The target was a ferritin family protein from Fibrobacter sp.

Target sequence: MANVFNAGEVFGIGIQIEKNGRSFYAAAAAKTNNPSSKALFSELANWEGEHVTFFENLRDSLPGGAQQEIEYDPDNIVHLYLKSLADSMVFSSGVKTGLDGLESYSDIIKKALEMEKESVVVYTSMKEIVPENMGKSEIDKLIKEEIKHIGQLTKALNNK

Starting minibinder: DIDSLSEAEQIGFLFSKGAKIVKAYLNGDDSVSFEEEAKGLNPKQRKALKASVTFLLVAARRLQ

Backbone model:
């Protein structure tokens, strides 16, 4: 069927990405001893939580279809896609457990930068696949914020 | 007849094609290719298909 997947499912993927990022930054804050870096990671965890709400609001504001499509998709098709992708090893080679084996502050910051750059790529791609009236300009604002986070993390890395 | 679909329906169709390509790639299935799935698409639709493939691959990396 042509509309098995829709904008609501795309925003649901965004929700999960931001939830995973929030967990990474919360864990990084807990692991980091430097007070200013602990504060930075805690702030970024909070922003990731704001981004969860942002995508939830986008999904809820979709005209007519996406929220109803979610109600008509009781078998968790997005979940099945995510499970299929996880089983293909891309997860195991990628961003999984951003903290595994990362003991230094510098390594944690470098991993955070990788994650933020990947967010820019994924949300730029998301912007290309959603219609103009389904949050494209709002996604632009999110991308700009992710770029700001890259700047903050780059500064933190260079000011060790 | 993708051009007769609404904008939202076109997005779902192209995203489903993207998922098919990504699933085939990850399973080693050579019978599905971007160029075959892109057949008949205009330049905007091809760009959206590429974005769908990119989104799914990078999202998979982020979704532990």
């Amino acid at each position: 069927m042509a509309n098995v997947f829709n904008a609501g499912e795309v925003f649901g993927i965004g929700i999960q990405i931001e939830k995973n990022g929030r967990s990474f930054y919360a864990a990084a804050a807990a692991k980091t001893n430097n007070p200013s870096s602990k504060a930075l990671f805690s702030e970024l965890a909070n922003w990731e939580g704001e981004h969860v709400t942002f995508f939830e609001n986008l999904r809820d504001s979709l005209p007519g279809g996406a929220q109803q499509e979610i109600e008509y998709d009781p078998d968790n098709i997005v979940h099945l896609y995510l499970k299929s992708l996880a089983d293909s090893m891309v997860f195991s080679s990628g961003v999984k457990t951003g903290l595994d084996g990362l003991e230094s502050y510098s390594d944690i910051i470098k991993k955070a930068l990788e994650m933020e750059k990947e967010s820019v790529v994924v949300y730029t791609s998301m912007k290309e696949i959603v219609p103009e009236n389904m949050g494209k300009s709002e996604i632009d604002k999110l991308i700009k914020e992710e770029i700001k986070h890259i700047g903050q993390l780059t500064k933190a890395l260079n000011n060790k | 007849d993708i051009d007769s679909l609404s904008e939202a329906e076109q997005i779902g169709f192209l995203f489903s094609k993207g998922a098919k390509i990504v699933k085939a790639y990850l399973n080693g299935d050579d019978s599905v290719s971007f160029e075959e799935e892109a057949k008949g698409l205009n330049p905007k639709q091809r760009k959206a298909l590429k974005a769908s493939v990119t989104f799914l691959l990078v999202a998979a990396r982020r979704l532990q």

Every structure and binding outcome here came from computation rather than experiment.

For the A8→G design, predicted affinity stayed about level with the starting binder, which remained the template. Binder A8, in helix 1, had no steady contact, whereas glycine formed a backbone-to-backbone hydrogen bond with target F5. Glycine's low helix propensity may have offset that gain.

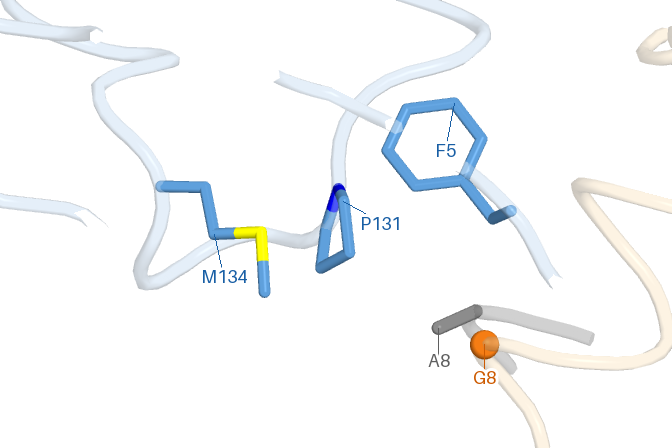
A8→G near target F5, P131 and M134, with the old side chain gray, the new one orange and target residues blue. Each close-up shows one of several predicted models, with close polar atoms joined by dashes; some don't hold up in repeat predictions, and the text doesn't count them.

Computationally, the binder carrying F15→Q + S16→T + V58→D bound far less favorably than the template and was dropped. It could not be placed reliably. Binder F15 had rested against target F5, V10 and I129, S16 had grazed target Y81, and V58 had met target E118 and V122. Making two hydrophobic contacts polar, with an aspartate beside a glutamate, probably did the damage.

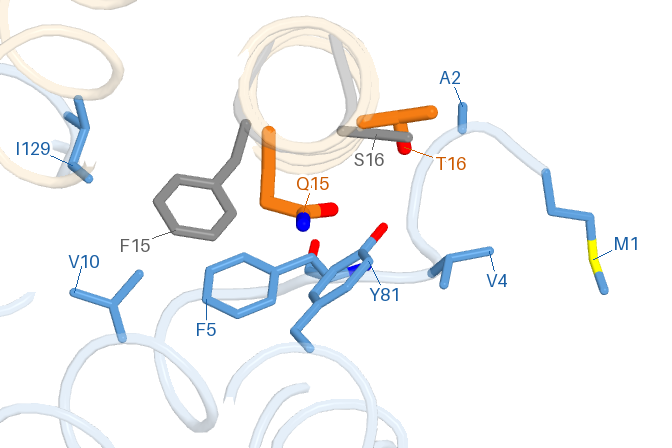
F15→Q + S16→T laid onto the template's pose, near target F5, V10, Y81 and I129.

Next came I11→M, which was predicted to enhance binding and became the template. In binder helix 1, isoleucine had touched target I129 and P131, while methionine kept only I129. The contacts did not explain the gain, though an unbranched side chain may have suited the helix better.

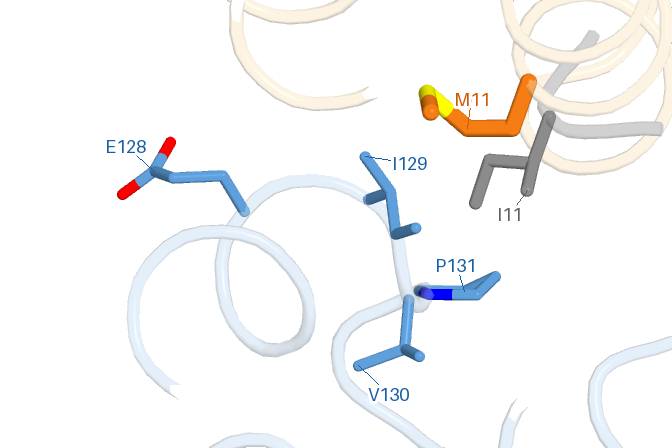
I11→M beside target E128, I129, V130 and P131.

When F15→L + A60→K + R61→K was applied, modelled binding strengthened greatly, and all three edits were carried forward. Binder L15 kept only target V78 from phenylalanine's broader footprint. In helix 3, K60 lay against target L85, which alanine had only brushed, and K61 formed salt bridges with target E114 and E118, where the template's arginine had reached only E118. Binder E7 and V58 also gained target P131 and V121, respectively. This design alone could not apportion the credit.

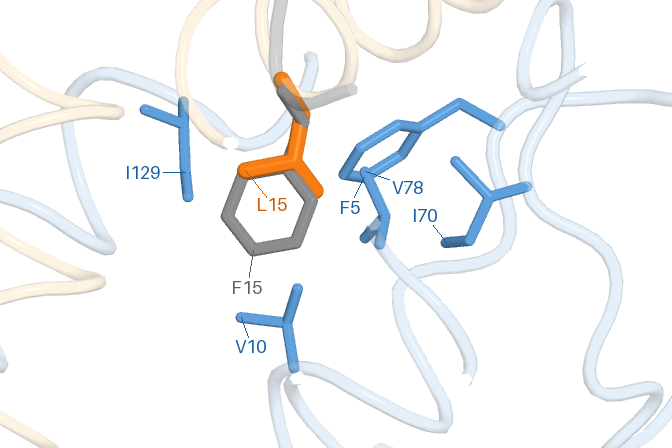
F15→L among target F5, V10, I70, V78 and I129.

With E9→R + A51→P + L57→Q + L63→M, the predicted complex weakened sharply, and the template stood. No trustworthy pose emerged. Binder A51 had sat against target S125 and E128, and a proline there likely disrupted helix 3. Replacing binder L63, which had nestled among target Q16, I17, L85 and M89, could also have contributed.

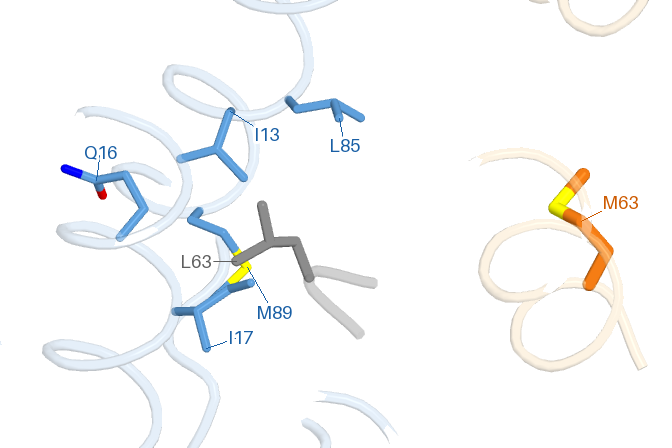
L63→M overlaid on the template's pose, with target Q16, I17, L85 and M89.

For E9→K + V58→A + K61→N, expected affinity hardly moved, so the edits were not kept. Binder K9 still touched target Y72 and no longer put a like charge near target E71. Binder A58 held target V121 and V122 but lost E118, while N61 traded its salt bridges for a hydrogen bond to E118. Gains and losses may have cancelled.

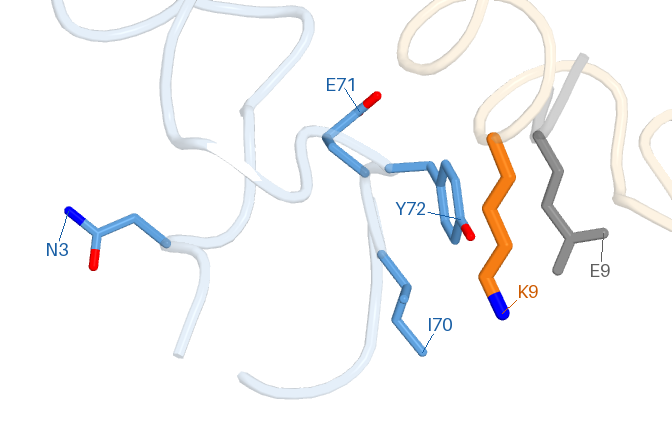
E9→K near target I70, E71 and Y72.

The binder carrying F55→V was computed to bind less well than the template and was set aside. From helix 3, phenylalanine had spanned a hydrophobic patch of target V10, I13, V122, M126 and I129. Valine reached only target S125 and M126, suggesting it was too small to fill the site.

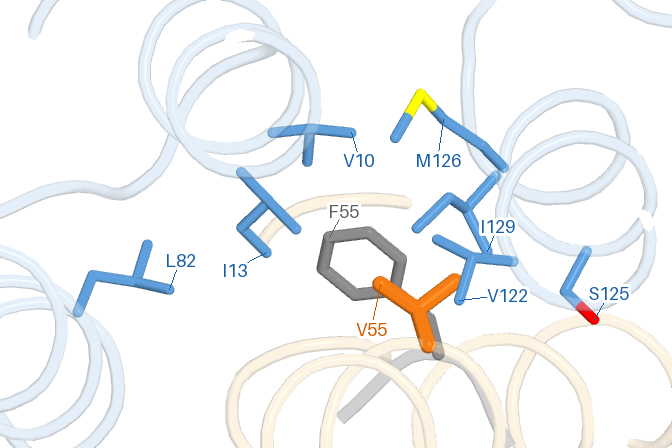
F55→V facing target V10, I13, V122, M126 and I129.

The prediction for A8→Y + G12→H + K20→R + L57→K was enhanced binding, and this became the template. Binder positions 8 and 12 had only skimmed the target. Now Y8 lay against target A7, G65, A66, P131 and M134 and hydrogen-bonded to N133, while H12 met target F5, I70, Y72, D73 and V78. Binder R20 and K57 made little or no contact, so the two rings, filling space beside the target's loops, were the likelier contributors. The gain came despite binder K61 losing its salt bridge to target E114.

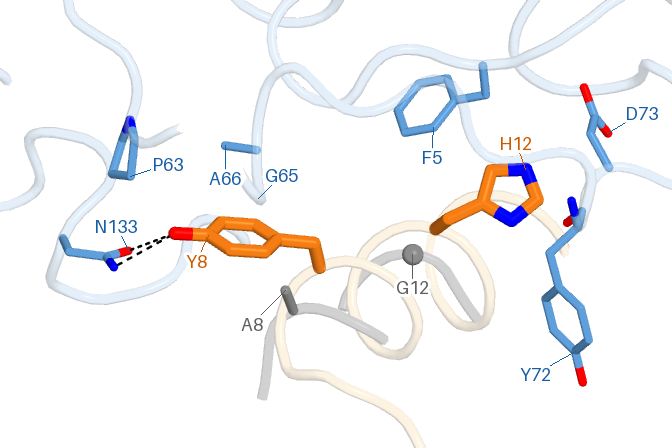
A8→Y + G12→H with target F5, G65, A66, Y72, D73 and N133.

When K60→A was applied, predicted binding weakened greatly, so lysine stayed. Both side chains touched target L85, leaving the size of the drop unexplained locally. Farther away, binder Y8, H12 and L15 lost target G65, D73 and V78, respectively, hinting that lysine's length or charge helped seat the whole binder.

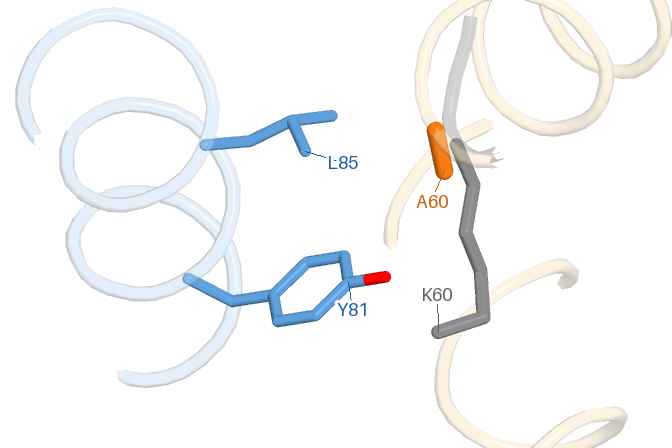
K60→A beside target Y81 and L85.

Owing to R20→N + F55→H + K57→V, the modelled complex became far weaker, with no dependable pose, and the edits were discarded. Binder positions 20 and 57 had been peripheral, so suspicion fell on position 55. Histidine, smaller and more polar than phenylalanine, probably suited the hydrophobic patch around target V10 and M126 poorly.

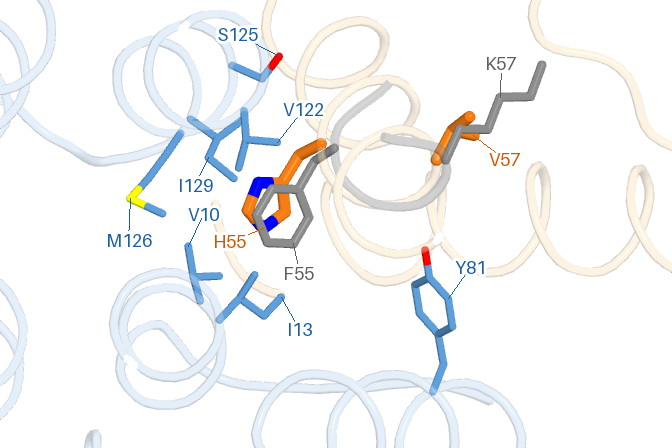
F55→H + K57→V with target V10, I13, Y81, V122 and M126.

For Y8→R + F13→V + L56→M, predicted affinity fell, and the template was retained. Binder R8 hydrogen-bonded to the backbone of target P63 but kept only M134 of tyrosine's partners. Binder V13 lost target Y72, and M56 gave up target Y81 for a glancing touch on L82. Any of these losses could have mattered.

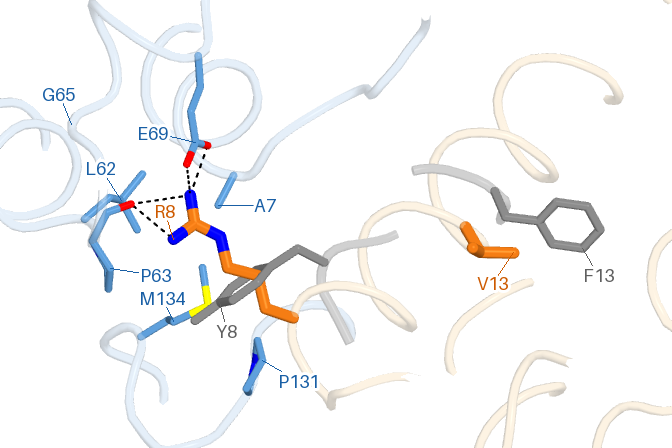
Y8→R + F13→V near target A7, P63, G65, P131 and M134.

In the computation, the binder carrying A19→G + K47→L + R62→T + L63→D bound far worse than the template and was rejected. Its placement was uncertain. Binder R62 had lain along target I17, M115 and E118, hydrogen-bonding to the M115 backbone, and L63 had met target Q16, I17 and L85. A short threonine and a charged aspartate plausibly undid that end of helix 3, although binder A19 and K47 had also had partners to lose, target I77 and E128.

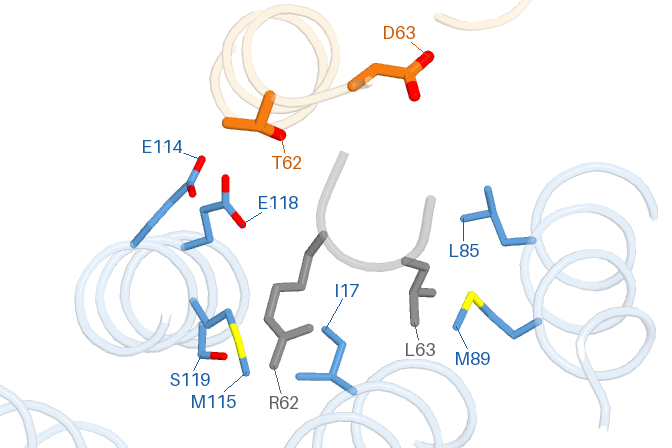
R62→T + L63→D laid onto the template's pose, near target I17, L85, M115 and E118.

Then came S52→L, predicted to reduce binding severely, and it was not adopted. Binder S52, in helix 3, had only just reached target I129, and the variant gave no reliable pose to inspect. There may have been no room for leucine.

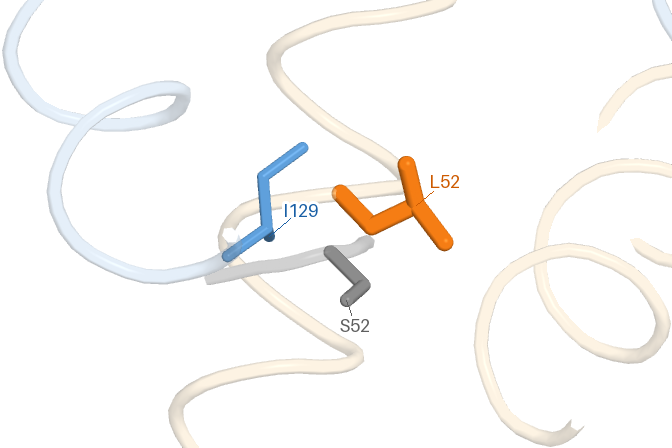
S52→L beside target I129.

With Y8→D applied, the hold on the target was expected to weaken, so tyrosine stayed. Aspartate merely brushed the loop residues that the ring had covered and made no hydrogen bond to target N133, while binder M11 lost target M134. This single edit supported a contribution from tyrosine itself, probably through its broad surface.

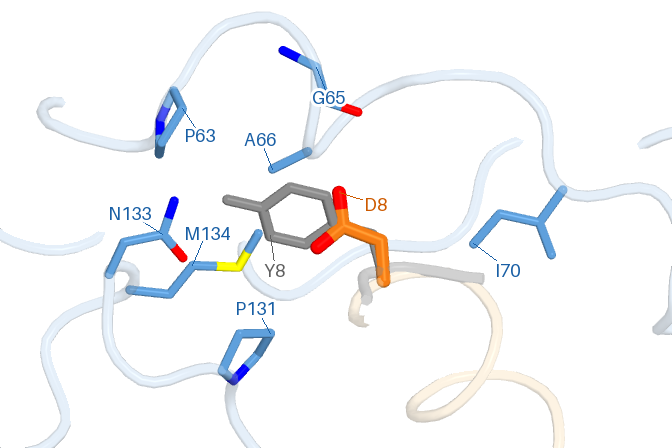
Y8→D among target G65, A66, P131, N133 and M134.

Owing to L56→F, the predicted complex weakened, and leucine was kept. Binder F56 preserved the packing and backbone hydrogen bond with target Y81 and added L82. However, binder F13 and L15 lost target Y72 and V78, so extra bulk on helix 3 may have nudged helix 1 away.

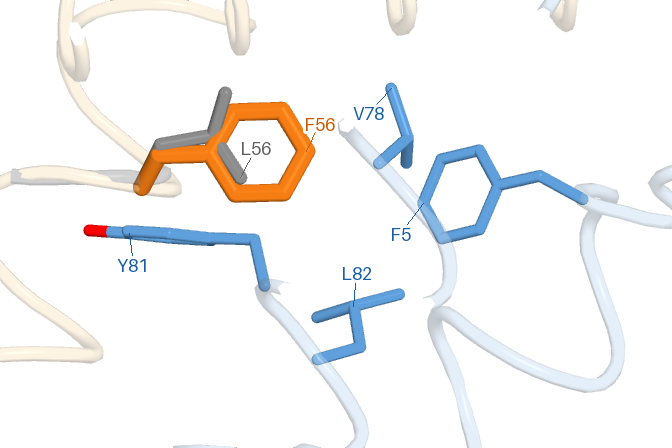
L56→F with target F5, V78, Y81 and L82.

For Y8→F + K60→A + R at position 61 (K61→R), computed affinity fell steeply, leaving the template unchanged. Binder F8 lacked the hydrogen bond to target N133, while A60 still touched target L85 and R61 still paired with target E118. The pose shifted, and binder H12, F13 and L15 lost target D73, Y72 and V78, respectively. Since K60→A alone had caused a large drop, the other two edits could not be judged.

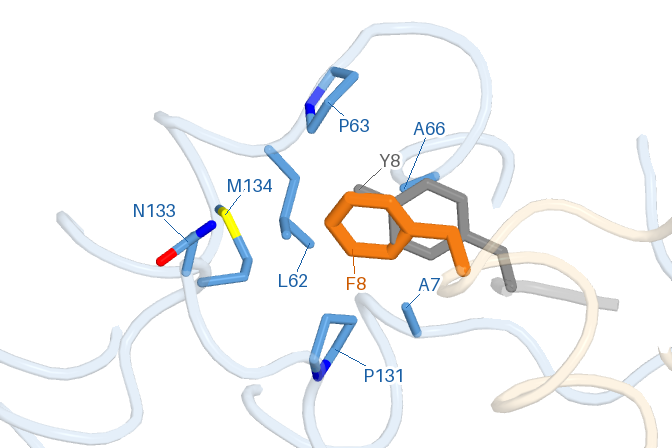
Y8→F near target A7, L62, P63, P131, N133 and M134.

The best design carried A8→Y + I11→M + G12→H + F15→L + K20→R + L57→K + A60→K + R61→K. It had a confidently modelled interface and was predicted to bind far better than the starting binder.

Final sequence: DIDSLSEYEQMHFLLSKGARIVKAYLNGDDSVSFEEEAKGLNPKQRKALKASVTFLKVAKKRLQ

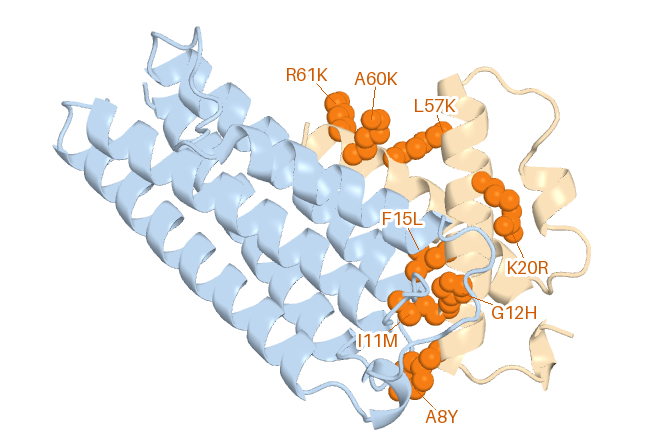
The whole final complex, with the target pale blue, the binder pale orange and side chains that differ from the start as orange spheres.

The predictions favored a binder that engaged this target through helices 1 and 3. On helix 1, that meant tyrosine at 8 against the target's loops and methionine at 11. Histidine at 12 and leucine at 15, both reaching target V78, belonged to improved designs but were never tested alone. On helix 3, the clearest preferences were phenylalanine at 55 for the target's hydrophobic patch, lysine over alanine at 60, and leucine over phenylalanine at 56. Binder K61 and R62 beside target E118, and L63 against target I17, completed the interface, though the evidence for them came only from grouped edits.

The predictions disfavored shrinking binder residues 55 or 60, placing aspartate at 8, and adding bulk at 52 or 56. Less directly, they also argued against proline within helix 3 and polar replacements at the hydrophobic binder positions 15, 55, 58 and 63.